# YlbF family regulator: a nanobody against the helical face and the loop after it

## The target and its site

The target is a YlbF family regulator from Oceanidesulfovibrio, and the sequence used here may be only one domain of it. Every structure and every verdict on binding below is computed, not measured.

Target sequence: MPRSNALKTLLEDAARSVRDHETAARVALERGEKSAYLSALVAKCELLEDLPDQIDALPEEDALPGLGRAREAALSMSRRASQALSLESPFFMANLLYPEHYEEGQQNELEVLIDELFS

The site combines helices with a loop. Target helix residues such as Leu29, Tyr37, Leu38, Phe91 and Ala94 offer greasy and aromatic surface. Around them sit acidic residues, including Glu22, Glu30 and Glu33, and the loop from Tyr98 to Glu104 adds more acid at Glu100, Glu103 and Glu104.

The binder is a nanobody, numbered sequentially along the chain rather than by an antibody scheme.

Starting nanobody: QVQLVESGGGLVQAGGSLRLSCAVSGRIPNGAAIGWFRQAPGKEREFVATISWAFGFTLYADSVKGRFTISRDTAKNMVFLQMNSLKIEDTALYYCAVRERSGIPGPKNEKSYDYWGQGTQVTVSS

Folding the sequences together gives this model.
């Protein structure tokens, strides 16, 4: 039995990794490093693409609150990540998790989900 | 501060070609994209194409994909729209616009564009 909520830890680690990849992409853009820019955005998308499988690998005997909601959200994020990868569009990859009315400094979609489930 | 001047519009027969130019004064940030939008009489302004400034990634509206090509010349601070196989429904006032920051909102949304030109008229006749 984990010492903390395994679903919460998984989602928090994923949200942190998304922000790290976005920071790497921004730094690469500022340095004019096209390959590093693309790699960071692809890494963001691949992380989100894999998230439902990571959720499904959690021990079910823990009876985690919010597992169904988290899985549905992760499937939606994964489908959008797969589409962005398939289109090979950095514009769509960068916009993943951010609604049209998003303002700098607000939480992204994954961070909002974590607060919905665990606040 | 960025100013944009479009040129190259005019009258052209259906099936013909036209090349629009957008001259950008001022510094264009690496994270910017420059796009083309168009507005036909009585219609809302619609996205045509965009190109990212630093790396030249492109995105096209479905209605122009395969017929229009966006390109940029970073040394001259210019963006171009090559329009081939023109149709009567391409008749519109064409605007060049600068989106200073990538990401949000998306590049097809005109609200994400910070500076706009005055437009150049393209008229396609049968």
């Amino acid at each position: 039995m984990p010492r903390s909520n395994a679903l919460k830890t998984l989602l928090e680690d994923a949200a942190r990794s998304v922000r790290d990849h976005e920071t790497a992409a921004r730094v690469a853009l500022e340095r004019g490093e096209k390959s590093a820019y693309l790699s960071a955005l692809v890494a963001k998308c691949e992380l989100l693409e894999d998230l439902p499988d990571q959720i499904d690998a959690l021990p079910e005997e823990d009876a985690l609150p919010g597992l169904g909601r988290a899985r549905e959200a992760a499937l939606s994020m994964s489908r959008r990540a797969s589409q962005a990868l398939s289109l090979e569009s950095p514009f769509f990859m960068a916009n993943l998790l951010y609604p049209e009315h998003y303002e700098e400094g607000q939480q992204n979609e994954l961070e909002v989900l974590i607060d919905e489930l665990f606040s | 501060q960025v100013q944009l001047v479009e040129s190259g519009g005019g009258l052209v027969q259906a099936g013909g070609s036209l090349r629009l130019s957008c001259a950008v004064s001022g510094r264009i940030p690496n994270g910017a994209a420059i796009g083309w939008f168009r507005q036909a009489p009585g219609k809302e302004r619609e996205f045509v194409a965009t190109i990212s400034w630093a790396f030249g990634f492109t995105l096209y509206a479905d209605s122009v994909k395969g017929r229009f090509t966006i390109s940029r010349d970073t040394a001259k601070n210019m963006v171009f729209l090559q329009m081939n196989s023109l149709k009567i429904e391409d008749t519109a006032l064409y605007y060049c616009a600068v989106r200073e920051r990538s990401g949000i909102p998306g590049p097809k949304n005109e609200k994400s564009y910070d500076y706009w030109g005055q437009g150049t008229q393209v008229t396609v006749s049968s």

In the starting model, CDR2 lies on the helices. The binder's Phe55 packs against the target's Leu29, Gly32, Glu33, Lys34 and Tyr37, and its Phe57 against Lys34, Tyr37, Leu38 and Pro90. Binder residues Thr50, Ser52 and Leu59 all meet the target's Phe91. CDR3 covers the loop side: Ile104 packs on Tyr98 and Tyr102, Pro105 on Glu100 and Pro107 on Phe91, while Asn109 hydrogen-bonds to Glu100.

Each round changes the working design, which is the best design so far by prediction.

## CDR2 aromatics and the CDR3 tip

Round 1 makes four changes: phenylalanine 55 to isoleucine, phenylalanine 57 to leucine, leucine 59 to tryptophan, and glycine 106 to aspartate. Log entry for the set: binder likely much looser than the working design, which stays as it was. Before the changes, Phe55 and Phe57 cover the target's Leu29 to Leu38 stretch and Pro90, Leu59 packs on Phe91, and Gly106 makes only slight contact with Asn95. Afterwards the model finds no dependable placement for any of the four new side chains. Losing two aromatic rings may contribute, but the round cannot divide the blame.

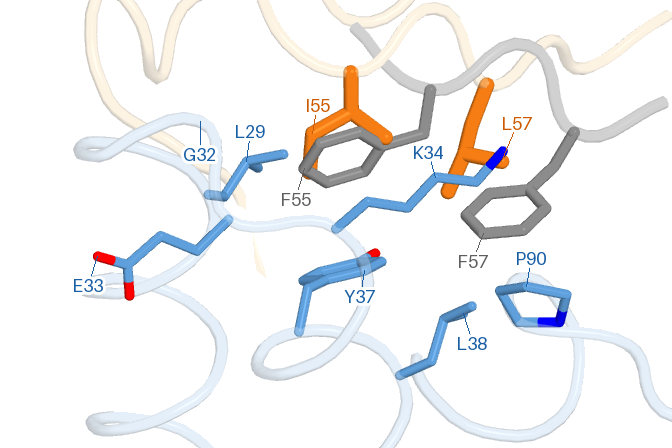
Phenylalanine 55 to isoleucine and phenylalanine 57 to leucine, near target Leu29, Lys34, Tyr37 and Pro90; old side chains gray, new ones orange, target residues blue. Only one of the repeated predictions is pictured each time, with dashes for its possible hydrogen bonds; the discussion ignores those that don't recur across predictions.

Round 2 changes glycine 106, at the tip of CDR3, to histidine. Given this change, the variant is expected to surpass the working design by a wide margin, and it becomes the new working design. Glycine has no side chain and only grazes the target's Asn95. His106 packs on Asn95, Pro99 and Glu100, and its side chain hydrogen-bonds to the backbone of Tyr98 and Pro99. A polar ring probably suits this mixed surface. Next door, the binder's Pro105 trades Glu100 for Phe91 and Ala94, and Ile104 adds Asn95.

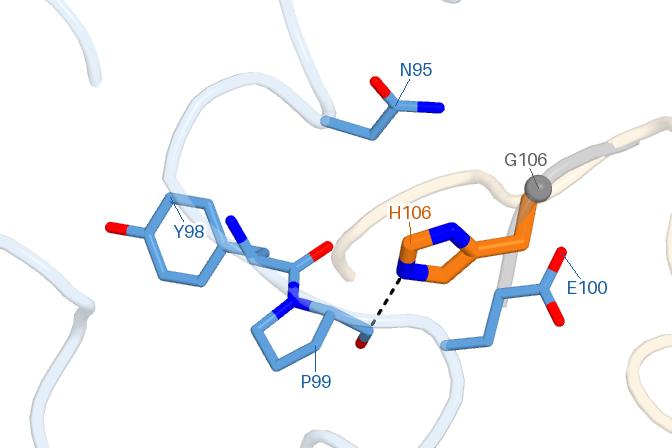
Glycine 106 to histidine, with target Asn95, Tyr98, Pro99 and Glu100.

Round 3 changes isoleucine 104, two positions before that histidine, to leucine. The best guess is that this change weakens predicted binding severely; the working design stands. Ile104 packs on the target's Asn95, Tyr98 and Tyr102, whereas Leu104 finds no steady contact. Pro105 also loses Phe91 and Ala94, and Ser52 loses Phe91. The two side chains are equally greasy, so the difference probably lies in their shape and how this loop holds them.

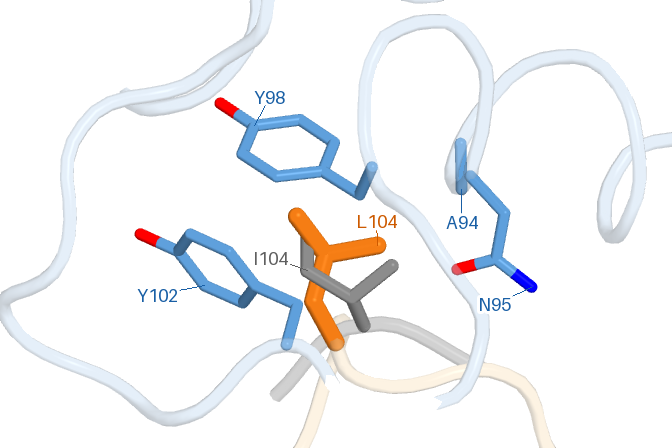
Isoleucine 104 to leucine, with target Ala94, Asn95, Tyr98 and Tyr102.

Round 4 changes proline 105 to arginine. Think of it as a predicted neutral change: the variant comes out about level, and the working design is kept. Pro105 packs on the target's Phe91 and Ala94 and makes a backbone hydrogen bond to Asn95. Arg105 only brushes Asn95 and Tyr102, and His106 loses its two hydrogen bonds. Elsewhere, the binder's Phe57 gains Phe91, Pro107 gains Phe92, and the backbone of Ile104 takes up a bond to Asn95. These gains may offset the losses.

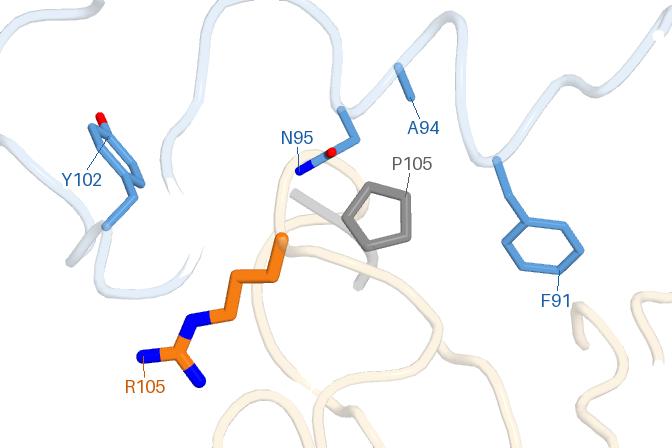
Proline 105 to arginine, with target Phe91, Ala94, Asn95 and Tyr102.

Round 5 combines isoleucine 104 to phenylalanine, histidine 106 to glycine, proline 107 to alanine, and lysine 111 to histidine. Log entry: binder likely looser than the working design, which carries on unchanged. Phe104 leaves the target's Asn95, Tyr98 and Tyr102 for Arg26 and Glu104. Gly106 keeps only a backbone hydrogen bond to Asn95. Ala107 still packs on Phe91, and position 111 has no steady contact before or after. A new salt bridge from the binder's Arg101 to Glu104 does not rescue the prediction. Removing the histidine side chain may matter, but the four changes are not separated.

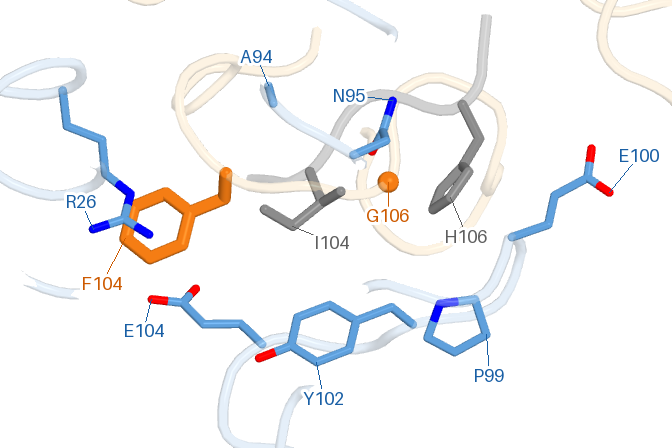
Isoleucine 104 to phenylalanine and histidine 106 to glycine, with target Arg26, Asn95, Glu100 and Glu104.

Round 6 changes histidine 106 to valine. Given this change, the variant is expected to fall short of the working design, so His106 remains. The whole pose shifts. Val106 packs on the target's Phe91 and makes a backbone hydrogen bond to Asn95, but the histidine's contacts with Pro99 and Glu100 go, as do its side-chain bonds. Ile104 moves from the Asn95, Tyr98 and Tyr102 group to Glu22, Ala25 and Ala94. Valine's side chain cannot hydrogen-bond, which probably costs something here.

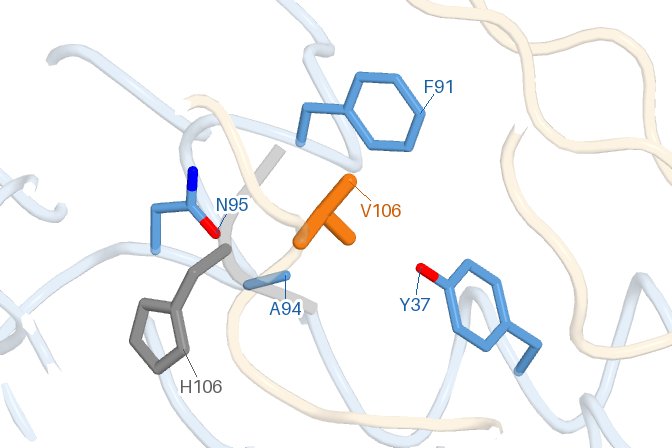
Histidine 106 to valine, the old binder laid onto the new pose, with target Tyr37, Phe91, Ala94 and Asn95.

## CDR2 phenylalanine 55 and CDR3 proline 105

Round 7 changes phenylalanine 55, in CDR2, to isoleucine. The guess here is that it weakens predicted binding greatly, and the phenylalanine is kept. Ile55 still packs on the target's Leu29, Gly32, Lys34 and Tyr37, losing only Glu33 from the list. The binder's Ser52 also loses Phe91, while Asn30 gains contacts with Glu30. The smaller, non-aromatic side chain probably fills the spot less well, though the contacts alone hardly account for so large a drop.

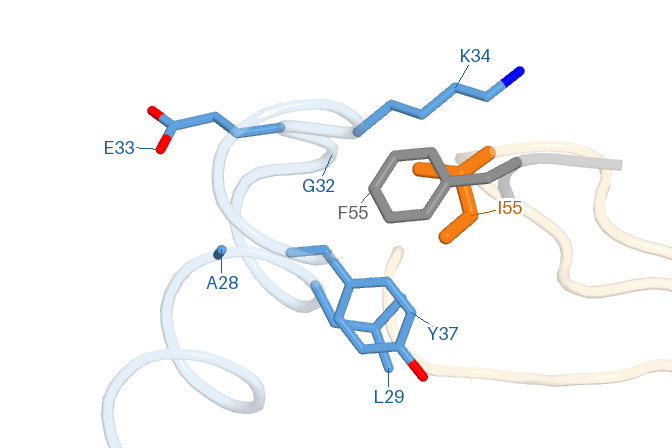
Phenylalanine 55 to isoleucine, with target Leu29, Gly32, Glu33, Lys34 and Tyr37.

Round 8 changes proline 105 to threonine. Think of it as a predicted downgrade; the working design keeps its proline. Thr105 retains the backbone hydrogen bond to the target's Asn95 but gives up the packing on Phe91 and Ala94, and neighboring Ile104 loses Asn95. Threonine is more polar than proline, a likely poor match for that greasy patch.

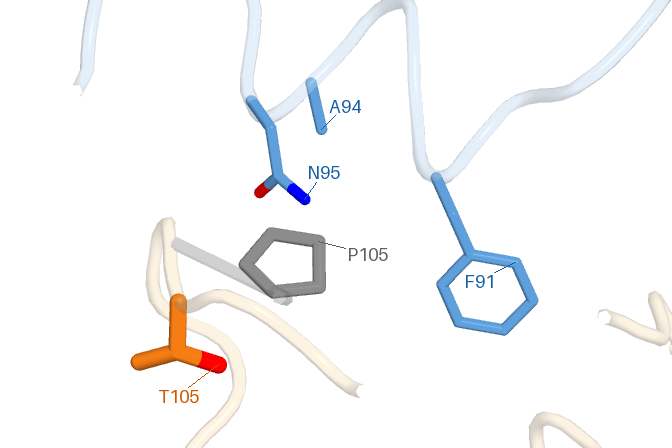
Proline 105 to threonine, with target Phe91, Ala94 and Asn95.

## The center of CDR2

Round 9 changes serine 52 to leucine. Log entry: binder likely tighter than the working design, and the leucine is carried forward. Ser52 packs on the target's Phe91; Leu52 reaches Leu29 and Tyr37 instead. The binder's Asn30 gains a side-chain hydrogen bond to the backbone of Glu30, and Ile104 gains Glu22 while losing Asn95 and Tyr102. A larger greasy side chain probably makes better use of the helix surface than a small polar one.

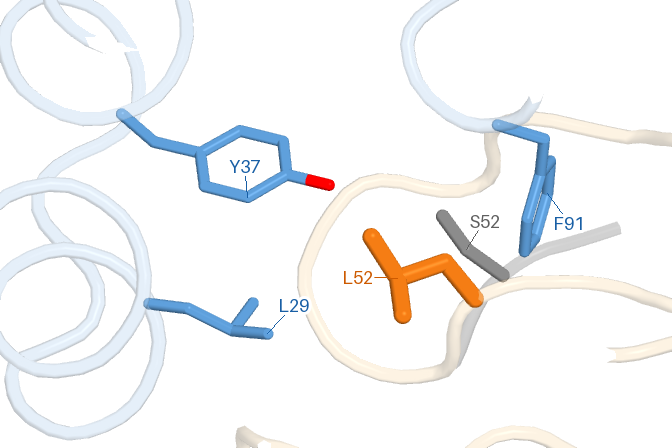
Serine 52 to leucine, with target Leu29, Tyr37 and Phe91.

Round 10 changes phenylalanine 57 to leucine. Given this change, the variant is expected to fall short of the working design, which stays. Phe57 spans the target's Lys34, Tyr37, Leu38 and Pro90; Leu57 keeps Pro90, picks up Phe91 and loses the other three. Leu52 also loses Leu29, and His106 loses Asn95. The leucine is greasy too, so the missing aromatic ring and its reach are the likelier cost.

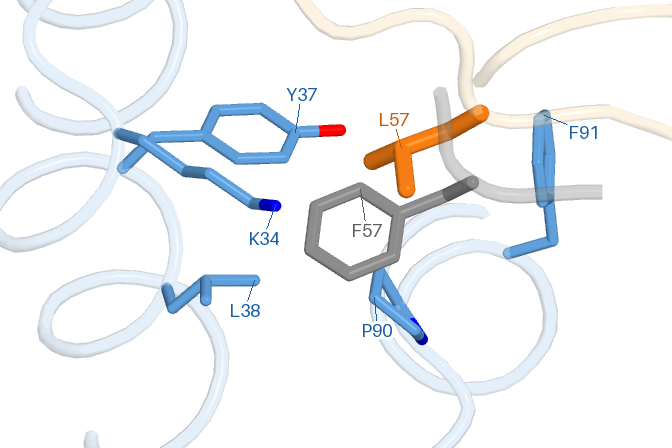
Phenylalanine 57 to leucine, with target Lys34, Tyr37, Leu38, Pro90 and Phe91.

Round 11 changes threonine 50, at the start of CDR2, to glutamine. The guess is that it weakens predicted binding, and Thr50 stays. Both side chains pack on the target's Phe91. What disappears is farther off: the hydrogen bond from the binder's Asn109 to the backbone of Glu100. The contacts do not show why a change at position 50 would cause that.

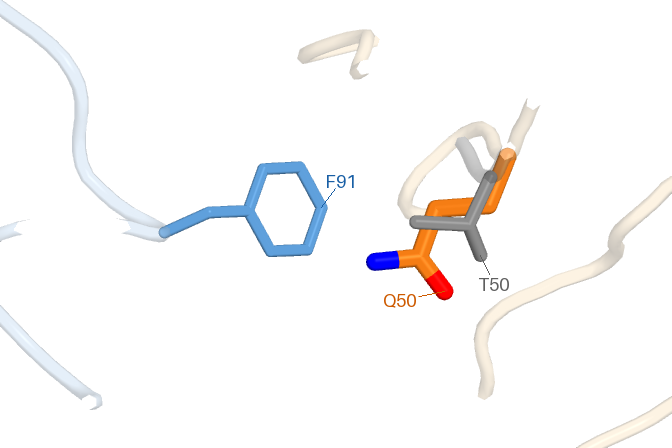
Threonine 50 to glutamine, with target Phe91.

Round 12 changes the same threonine 50 to serine. Think of it as another predicted downgrade, leaving the working design as it was. Ser50 makes only marginal contact with the target's Phe91, and His106 loses its packing on Glu100. Serine lacks threonine's methyl group, so it probably offers the ring too little greasy surface.

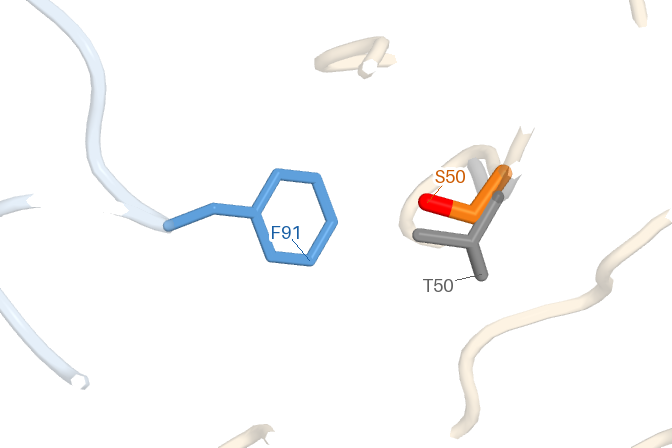
Threonine 50 to serine, with target Phe91.

## The CDR3 loop and its flanks

Round 13 brings four CDR3 changes together: glycine 103 to phenylalanine, isoleucine 104 to leucine, proline 105 to arginine, and lysine 111 to histidine. Log entry: binder likely tighter than the working design, and all four are carried forward. Gly103 only grazes the target's Arg26, while Phe103 packs on Glu22, Ala25, Arg26, Leu29, Tyr37 and Ala94. Leu104 packs on Glu22, Ala94, Tyr98 and Tyr102, with a backbone hydrogen bond to Asn95. Arg105 forms a salt bridge with Glu103, and His111 barely meets His101. The large new aromatic contact is a plausible contributor, but no variant isolates it.

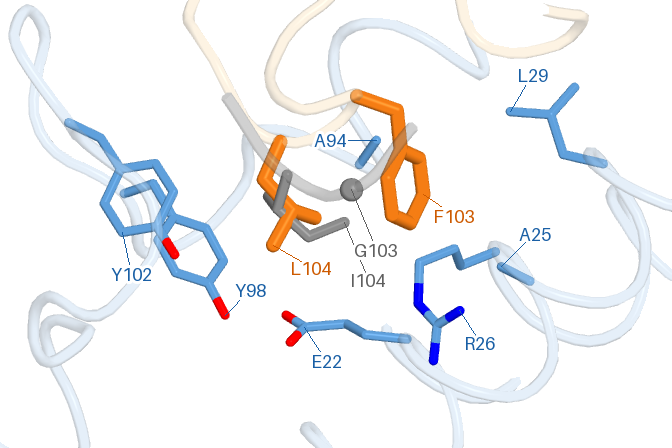
Isoleucine 104 to leucine and glycine 103 to phenylalanine, with target Glu22, Arg26, Leu29, Ala94 and Tyr98.

Round 14 changes serine 112, near the end of CDR3, to lysine. Given this change, the variant is expected to fall far short of the working design, which keeps its serine. Ser112 scarcely meets the target's Glu100. Lys112 gains a salt bridge with Glu103 and a side-chain hydrogen bond to the backbone of Tyr102. Meanwhile, Phe103 loses Tyr37, and Leu104 swaps Glu22 and Tyr98 for Tyr37, Pro90 and Phe91. The new charge pairing probably does not repay this rearrangement.

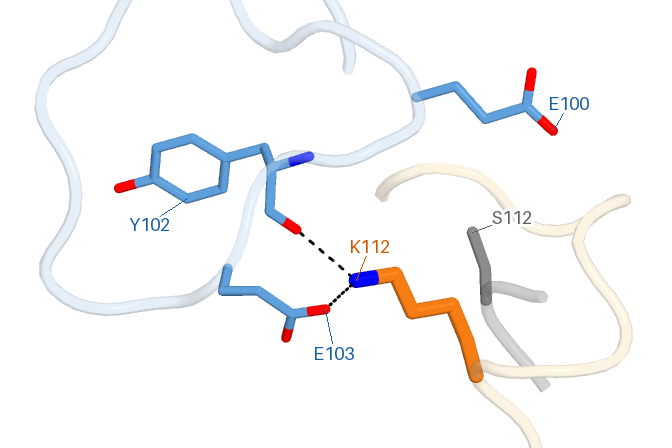
Serine 112 to lysine, with target Glu100, Tyr102 and Glu103.

Round 15 changes proline 107 to valine. The guess is that it weakens predicted binding, so Pro107 stays. Val107 holds on to the target's Phe91 but loses Asn95, and the pose shifts. Phe103 gives up Glu22, Ala25 and Arg26 for Glu104. Both side chains are nonpolar, so the loss more likely follows from the moved loop than from polarity.

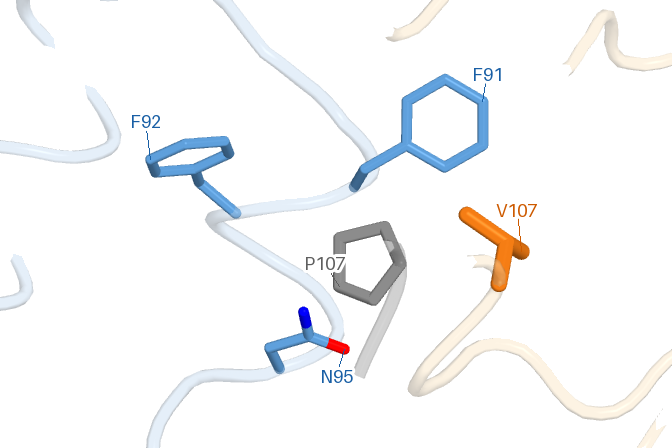
Proline 107 to valine, with target Phe91, Phe92 and Asn95.

Round 16 combines asparagine 30 to valine, alanine 54 to methionine, phenylalanine 103 to tyrosine, and leucine 104 to glutamate. Think of the set as a predicted downgrade; the working design is unchanged. Val30 packs on the target's Leu29 but loses asparagine's hydrogen bonds to the backbone of Leu29 and Glu30. Met54 gains Leu29. Tyr103 keeps only Arg26 and Leu29. Glu104 pairs with Arg26 yet sits close to Glu22, where like charges probably repel. The shares cannot be separated.

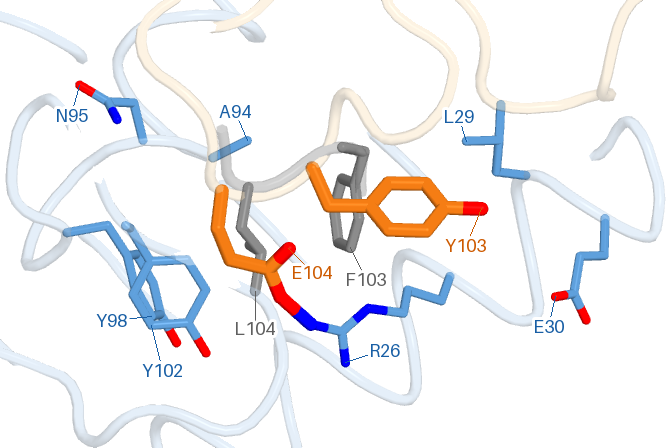
Phenylalanine 103 to tyrosine and leucine 104 to glutamate, with target Arg26, Leu29, Asn95, Tyr98 and Tyr102.

## The resulting complex

The overall best is the design from round 13, predicted to bind far better than the start. It carries leucine 52, phenylalanine 103, leucine 104, arginine 105, histidine 106 and histidine 111.

Final nanobody: QVQLVESGGGLVQAGGSLRLSCAVSGRIPNGAAIGWFRQAPGKEREFVATILWAFGFTLYADSVKGRFTISRDTAKNMVFLQMNSLKIEDTALYYCAVRERSFLRHPKNEHSYDYWGQGTQVTVSS

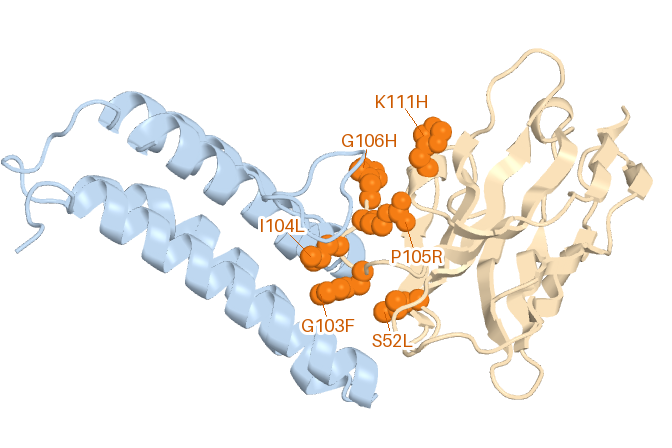
The whole final complex, target pale blue and binder pale orange, with the side chains that differ from the start as orange spheres.

## What this target wants from a binder

The predictions favor a greasy, aromatic CDR2 on the helices. Phenylalanine suits positions 55 and 57, where isoleucine and leucine respectively fare worse alone. Leucine suits position 52, and threonine at 50 does better than glutamine or serine against the target's Phe91.

On the CDR3 side, histidine at 106 is favored over glycine and valine, and proline at 107 over valine. Phenylalanine at 103 reaches a broad helix patch, but its benefit is seen only in company. Position 104 depends on context: leucine fails alone in the earlier loop, yet belongs to the best design. Position 105 is similar: arginine is neutral alone and sits well in the round 13 set, while threonine does worse.

The acidic loop invites positive charge, but lysine at 112 warns against adding it where the packing of Phe103 and Leu104 is disturbed. Acid near the target's Glu22 also looks unwise, though that rests on a combined round.